# Side-chain swaps in a nanobody against a Chitiniphilus protein

The target was a nucleotidyltransferase domain-containing protein from Chitiniphilus.

Target sequence: MSMEISNTWRRNELKVKLESLSDRGYQERVWVEGIMPHGVVHDDFDLAVHFIFDDTDLADDIQSCIGEFLFNQYEVDCVALVVKSIDVVFDRYGINRSDGFYIKTPEWDDVVFYAGKALSKLNELDEK

Starting nanobody, numbered sequentially: EVQLVESGGGLVQAGGSLRLSCVASGIEFEKHHFAWYRQPPGNERDWVATILGGSTYYADSVKGRFTVSRDNAKNTLYLQMNSLEPEDTATYYCWDIRSDIWGQGTLVTVSS

Predicted complex (target, then binder):
Amino acid sequence: MSMEISNTWRRNELKVKLESLSDRGYQERVWVEGIMPHGVVHDDFDLAVHFIFDDTDLADDIQSCIGEFLFNQYEVDCVALVVKSIDVVFDRYGINRSDGFYIKTPEWDDVVFYAGKALSKLNELDEK
Amino acid sequence: EVQLVESGGGLVQAGGSLRLSCVASGIEFEKHHFAWYRQPPGNERDWVATILGGSTYYADSVKGRFTVSRDNAKNTLYLQMNSLEPEDTATYYCWDIRSDIWGQGTLVTVSS
């Protein structure tokens, strides 16, 4: 079976969010210090949260994303761990903290790790 | 170094049961998450079940028949397979999602 997705734009957006979630230096520079990349008006953790929990079904029904912007269950399992790791942070600390607060919690280590792992899996499968 | 070793496969009649084990070494097992996949003869590898912490998820083809579980004290992942069908014949693999390491697989053959 050929790998097929219907929404390449949303897949690229997911990769952008995973990249930012996996990069502590970016988080410090952009989210905390407000030093935006060239051509970017604004970026913060809240944009990733909205993408995951509000704009897509990644948090509510990640299986439904197969065929839309995820290729298969391998990607689902990797991305589901990103969502779960963020849920762990929110469950422990609430949803109303600054970005600087969240990225300094011990639980944030898993967010960074699983975001990087999911991004690697998506890139690997895009190259096939 | 991370190693996963599956065991418990074998020949069983349709309607029978087997329990597969996946013993992990070289990791902090309680911090890792796992899935079972299977590869039927001559076919692609298919998802079976995933365990993320205490949450479990199953492919439609195995729901109600298979149960994934873990024993953190023994560093062991389990797959309890009941009501086996010939279509369940496959090599079963465990996958440590965190480390991206697979076991070598254990063969399950279900005879009619």

All structures and binding effects here were computed rather than measured.

## Serine in place of Thr50, phenylalanine in place of Leu52

In the binder's CDR2, Thr50 lay against and hydrogen-bonded to target Asp77, while Leu52 rested on target Leu81. The variant was inferior to the starting design by the score. Serine kept the bond but lost the packing, perhaps for want of threonine's methyl group, and phenylalanine covered both target residues.

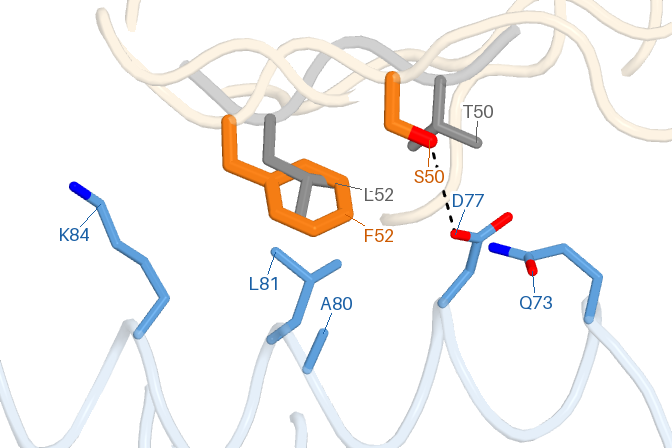
Phenylalanine in place of Leu52 and serine in place of Thr50 near target Asp77 and Leu81, with old side chains gray, new ones orange and target residues blue. Dashes in these pictures mark polar contacts in a single prediction; the description keeps to bonds found in a majority of the models.

## Arginine in place of Lys31, isoleucine in place of Leu52

Lys31 in CDR1 only grazed target Tyr114, and Leu52 met target Leu81. These swaps were predicted to be tolerated, without gain, and the starting design remained the running best. Arginine formed a salt bridge with target Asp110 and isoleucine added target Lys84, but neither contact brought an evident benefit.

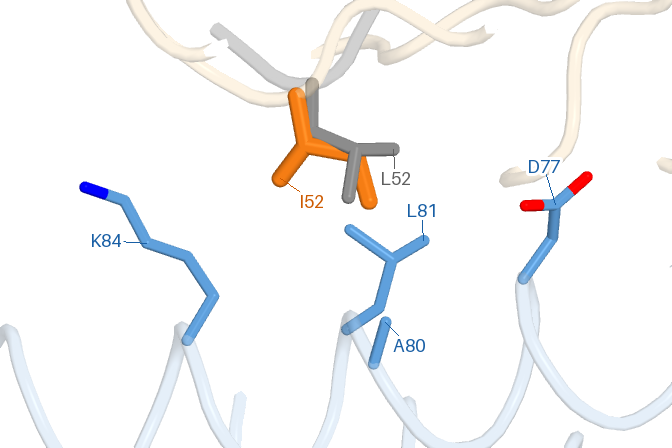
Isoleucine in place of Leu52, near target Leu81 and Lys84.

## Leucine in place of His33, valine in place of Arg98

His33 in CDR1 rested on target Leu81. Arg98 in CDR3 paired with target Asp110, lay against Phe113 and Tyr114, and hydrogen-bonded to the latter. The variant was far less likely to bind, by the model. No reliable pose emerged, leaving no contacts to show which swap was responsible.

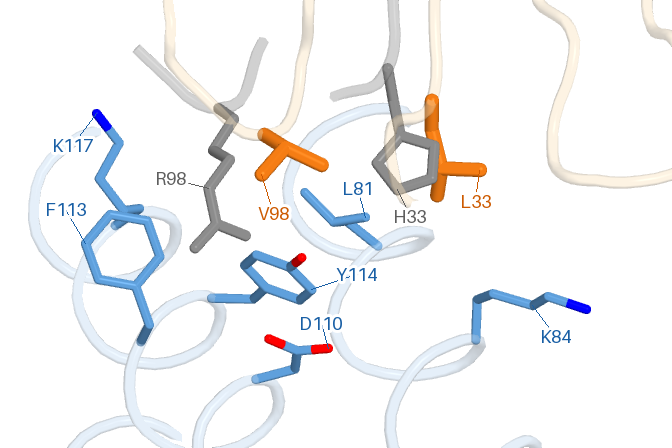
Valine in place of Arg98 and leucine in place of His33, near target Leu81 and Tyr114.

## Arginine in place of Ala35, tryptophan in place of Arg98

Ala35 in CDR1 scarcely reached target Asp77, while Arg98 engaged target Asp110, Phe113 and Tyr114. The pair was predicted to be severely damaging. The binder could not be placed with confidence, possibly because one or both bulky replacements crowded the interface.

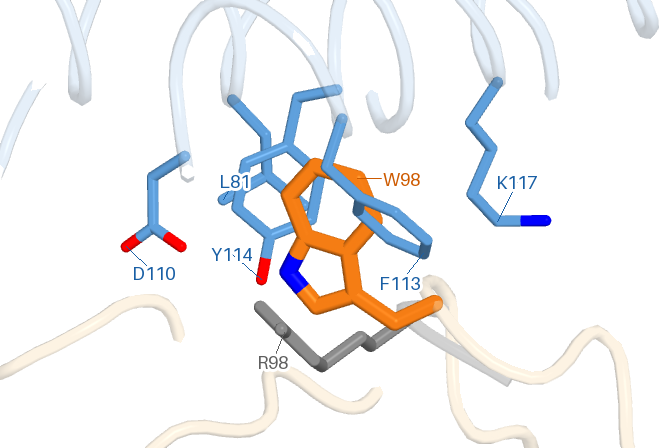
Tryptophan in place of Arg98, overlaid on the earlier design's pose near target Phe113 and Tyr114.

## Glutamine in place of Thr50, valine in place of Arg98

Thr50 held target Asp77, and Arg98 bridged to target Asp110. This variant was expected to be a much weaker binder. Its pose was also uncertain, though the longer glutamine may have fitted poorly where threonine's hydroxyl had reached the carboxylate.

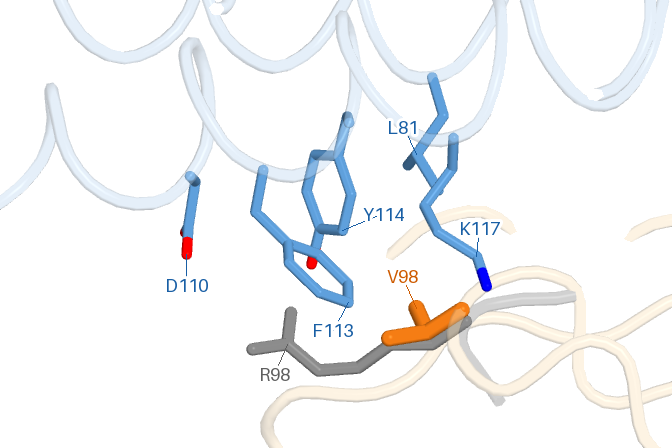
Valine in place of Arg98, near target Asp110 and Tyr114.

## Glycine in place of Lys31, glutamine in place of Arg98

Lys31 brushed target Tyr114, against which Arg98 also lay. The swaps were predicted to destabilize the complex. Glycine made no lasting contact, while glutamine met target Leu81 and Tyr114 and formed a backbone hydrogen bond with Lys117. Binder Tyr57 and Asp100 gained contacts, but these may not have offset others lost by binder Tyr37, Leu52 and Trp102.

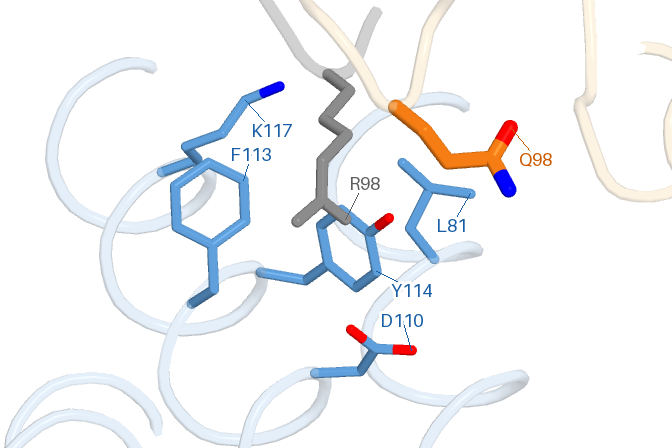
Glutamine in place of Arg98, near target Leu81, Tyr114 and Lys117.

## Threonine in place of Tyr57, valine in place of Arg98

Tyr57 in CDR2 had no persistent partner, whereas Arg98 engaged target Asp110, Phe113 and Tyr114. The combination was predicted to be advantageous and became the running best.

Threonine likewise stayed clear of the target. Valine kept both aromatic contacts and made a backbone hydrogen bond with target Lys117. Binder Leu52 gained target Ala80, although binder Tyr37 lost its bond to Asp77. The salt bridge from position 98 thus appeared dispensable, and the earlier valine variants may have suffered from their accompanying swaps.

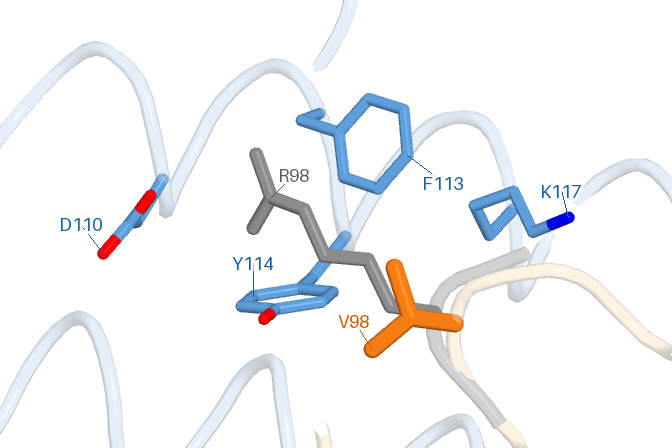
Valine in place of Arg98, near target Phe113, Tyr114 and Lys117.

## Valine in place of Leu52, asparagine in place of Ser55, phenylalanine in place of Val98

Leu52 covered target Ala80, Leu81 and Lys84, its CDR2 neighbour Ser55 skimmed Lys84, and Val98 lay on target Phe113 and Tyr114. By the score, the variant was far inferior to the running best. It had no dependable pose, so shortened reach at 52 and excess bulk at 98 were only possible explanations.

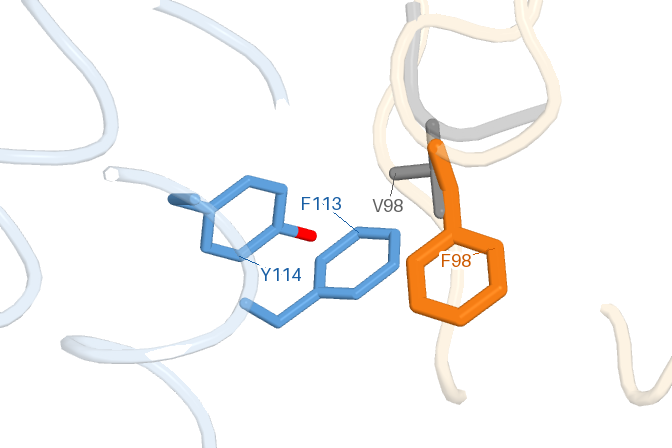
Phenylalanine in place of Val98, near target Phe113 and Tyr114.

## Arginine in place of Lys31, isoleucine in place of Leu52, arginine in place of Thr57

Lys31 grazed target Tyr114, Leu52 covered target Ala80, Leu81 and Lys84, and Thr57 had no steady partner. Expected to be a stronger binder, this variant became the running best.

Arg31 paired with target Asp110 and Ile52 kept leucine's contacts, while Val98 lost target Phe113. Arg57 lay along target Ile62 and Gln63, hydrogen-bonded to Gln63 and formed a salt bridge with Asp77. Because the other two swaps had been neutral together in the starting design, this long, positive side chain was the likeliest source of the gain.

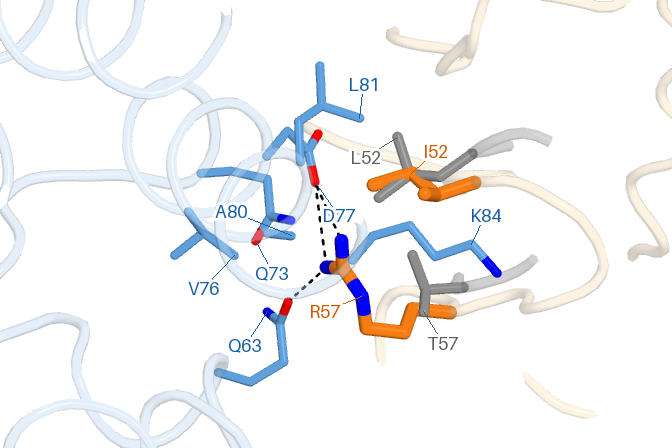
Isoleucine in place of Leu52 and arginine in place of Thr57, near target Gln63, Asp77 and Leu81.

## Alanine in place of Thr50, valine in place of Ile97

Thr50 hydrogen-bonded to target Asp77, and Ile97 in CDR3 spanned target Asp77, Cys78 and Leu81. The model predicted that the swaps would greatly destabilize the complex. Alanine, lacking a hydroxyl, hardly touched Asp77, and valine fell short of Leu81. Binder Ile52 and Arg57 also shed contacts, and new polar bonds from Arg31 and Asp100 apparently could not compensate.

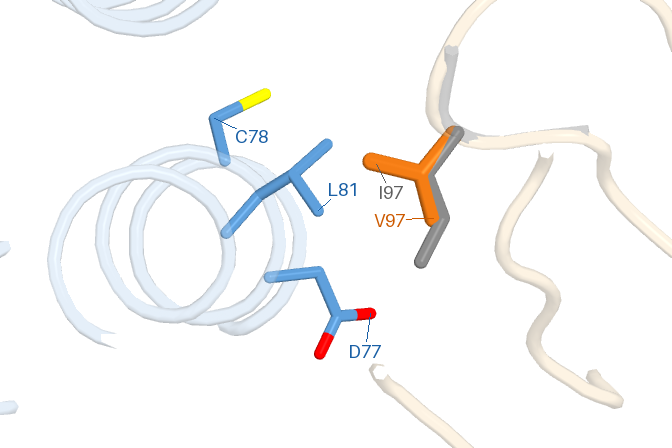
Valine in place of Ile97, near target Asp77, Cys78 and Leu81.

## Glutamine in place of Arg31, lysine in place of Val98, proline in place of Asp100

Arg31 paired with target Asp110, Val98 met target Tyr114 and bonded through the backbone with Lys117, and Asp100 in CDR3 brushed target Lys117 and Lys121. The set was predicted to be highly damaging. Glutamine lost the salt bridge, lysine lay on Phe113 and Tyr114 without the backbone bond, and proline only grazed Lys117. Trading a negative charge for a positive one near the target's lysines, or stiffening the loop, may have contributed.

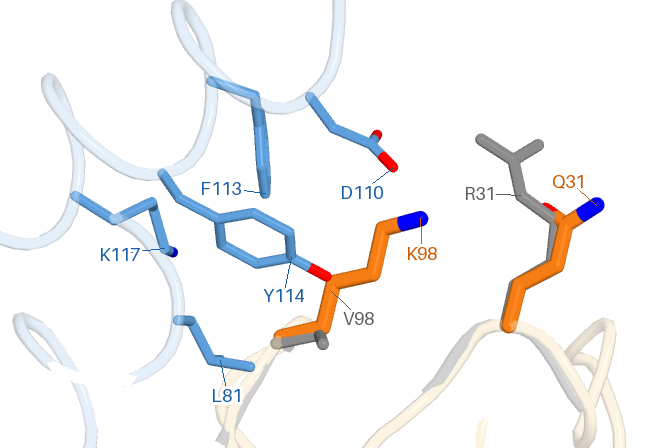
Lysine in place of Val98 and glutamine in place of Arg31, near target Asp110, Tyr114 and Lys117.

## Valine in place of Thr50, aspartate in place of Val98, tyrosine in place of Asp100

Thr50 bonded to target Asp77, Val98 rested on target Tyr114, and Asp100 lay near target Lys117 and Lys121. By the model, binding became far less likely. No credible pose was found, but valine could not supply threonine's hydrogen bond, and aspartate may have been ill suited to an aromatic surface.

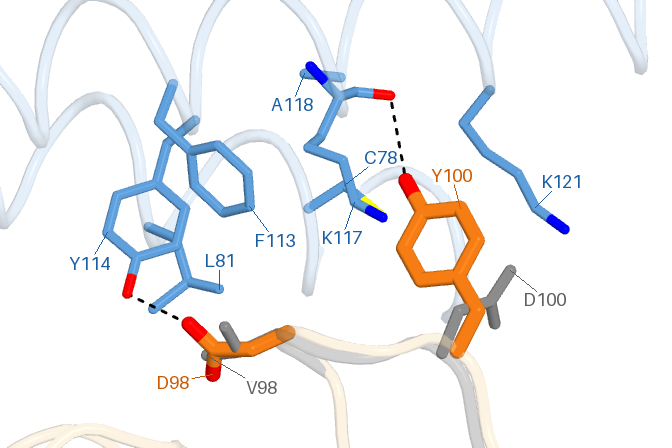
Aspartate in place of Val98 and tyrosine in place of Asp100, near target Tyr114, Lys117 and Lys121.

## Isoleucine in place of Glu28, glutamate in place of Ser55, threonine in place of Arg57

Glu28 in CDR1 and Ser55 had no regular partners, while Arg57 engaged target Ile62, Gln63 and Asp77. The variant was inferior by the score. None of the new residues held the target, and binder Tyr37 and Ile52 each lost a contact. Removal of the Arg57 network was the most plausible cause.

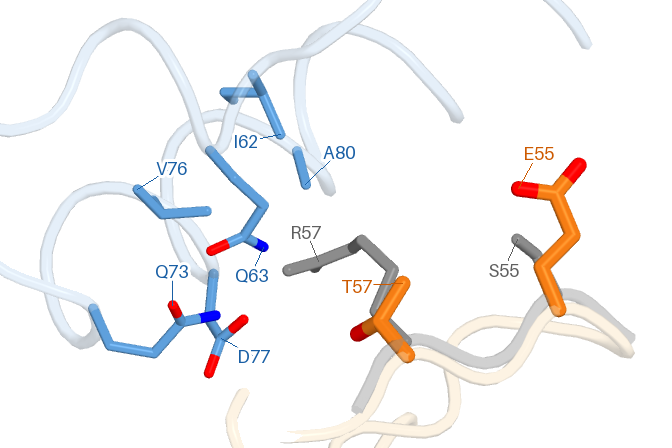
Threonine in place of Arg57 and glutamate in place of Ser55, near target Ile62, Gln63 and Asp77.

## Glutamine in place of Trp95, alanine in place of Val98

Trp95 in CDR3 lay against target Tyr74 and Asp77, and Val98 contacted target Tyr114 and Lys117. These swaps were predicted to stabilize the complex and were carried forward in the running best. Glutamine scarcely touched Tyr74, alanine kept only Tyr114, and binder Tyr37 lost target Gln73. Binder Asp100 gained a salt bridge with target Lys121, but the contacts did not otherwise explain the improvement.

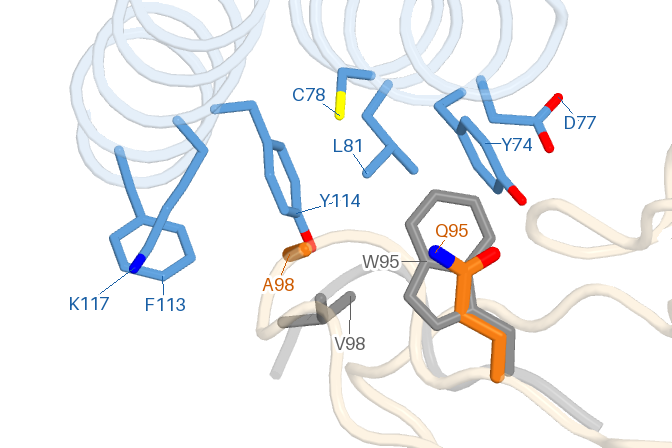
Alanine in place of Val98 and glutamine in place of Trp95, near target Tyr74, Asp77 and Tyr114.

## Lysine in place of Thr50, serine in place of Arg57

Both original residues bonded to target Asp77, and Arg57 also held target Gln63. A much weaker binder was expected from this pair. Lysine took over the salt bridge and the bond to Gln63, while serine made no lasting contact. Binder Ile52 lost target Ala80 and Ile97 lost Cys78, suggesting that one lysine could not replace both residues without disturbing nearby packing.

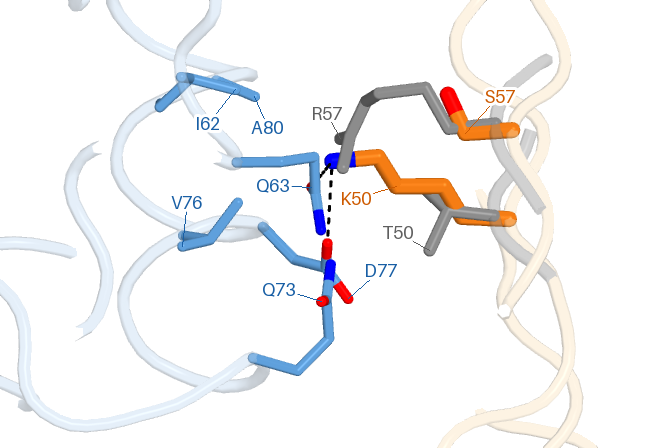
Lysine in place of Thr50 and serine in place of Arg57, near target Gln63 and Asp77.

## Asparagine in place of Arg31, leucine in place of His33, aspartate in place of Ile52

Arg31 bonded to target Asp110 and Tyr114, His33 rested on target Leu81, and Ile52 covered target Ala80, Leu81 and Lys84. The swaps were predicted to be very damaging. Asparagine lost both bonds, leucine met Leu81 and Lys84, and aspartate paired with Lys84. That salt bridge was probably a poor exchange for hydrophobic cover, and binder Thr50, Ile97 and Asp100 also lost contacts.

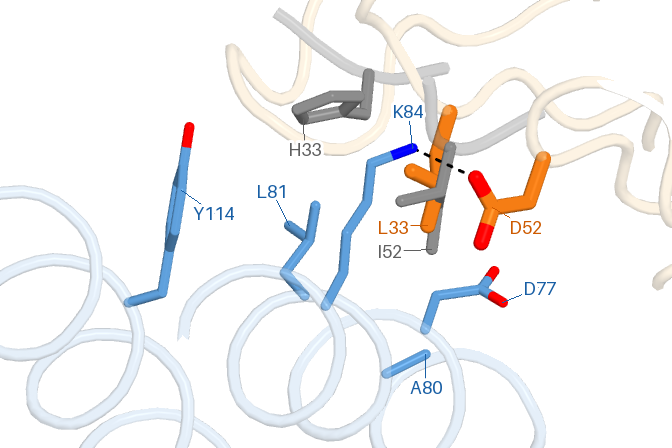
Aspartate in place of Ile52 and leucine in place of His33, near target Ala80, Leu81 and Lys84.

## The resulting design and the target's preferences

The best design overall carried Arg31, Ile52, Arg57, Gln95 and Ala98. It was far superior to the start by the score, with a confidently predicted interface.

Final sequence: EVQLVESGGGLVQAGGSLRLSCVASGIEFERHHFAWYRQPPGNERDWVATIIGGSTRYADSVKGRFTVSRDNAKNTLYLQMNSLEPEDTATYYCQDIASDIWGQGTLVTVSS

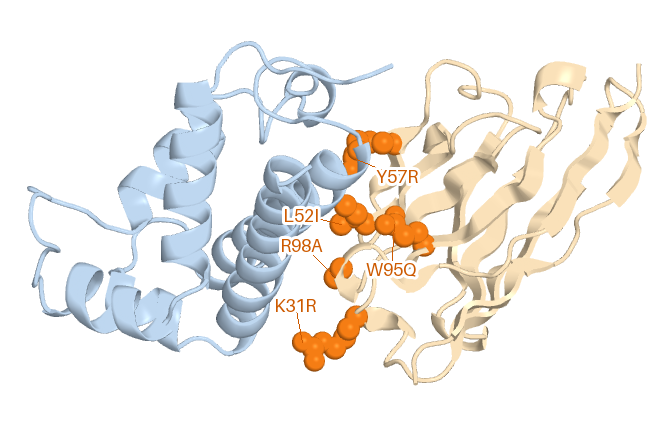
The whole final complex, with the target pale blue, the binder pale orange and side chains differing from the start as orange spheres.

The predictions favored an interface centred on target Asp77 and Leu81. Asp77 was best served by binder Thr50 together with Arg57, which also reached target Gln63. Binder His33, Ile52 and Ile97 covered Leu81, with leucine-sized aliphatic side chains suiting 52 and 97. At the edges, binder Arg31 paired with target Asp110 and Asp100 with target Lys121, while a small nonpolar residue at 98 sufficed against target Tyr114. Framework Tyr37, Trp47 and Trp102, never swapped, lay on target Gln63, Gln73 and Tyr74.

Since every swap came with others, the cautions were inferences. The predictions disfavored replacing Thr50, shortening Arg57 or Ile97, removing the charge at 31 or 100, shrinking or charging position 52, and putting an aromatic or acidic side chain at 98.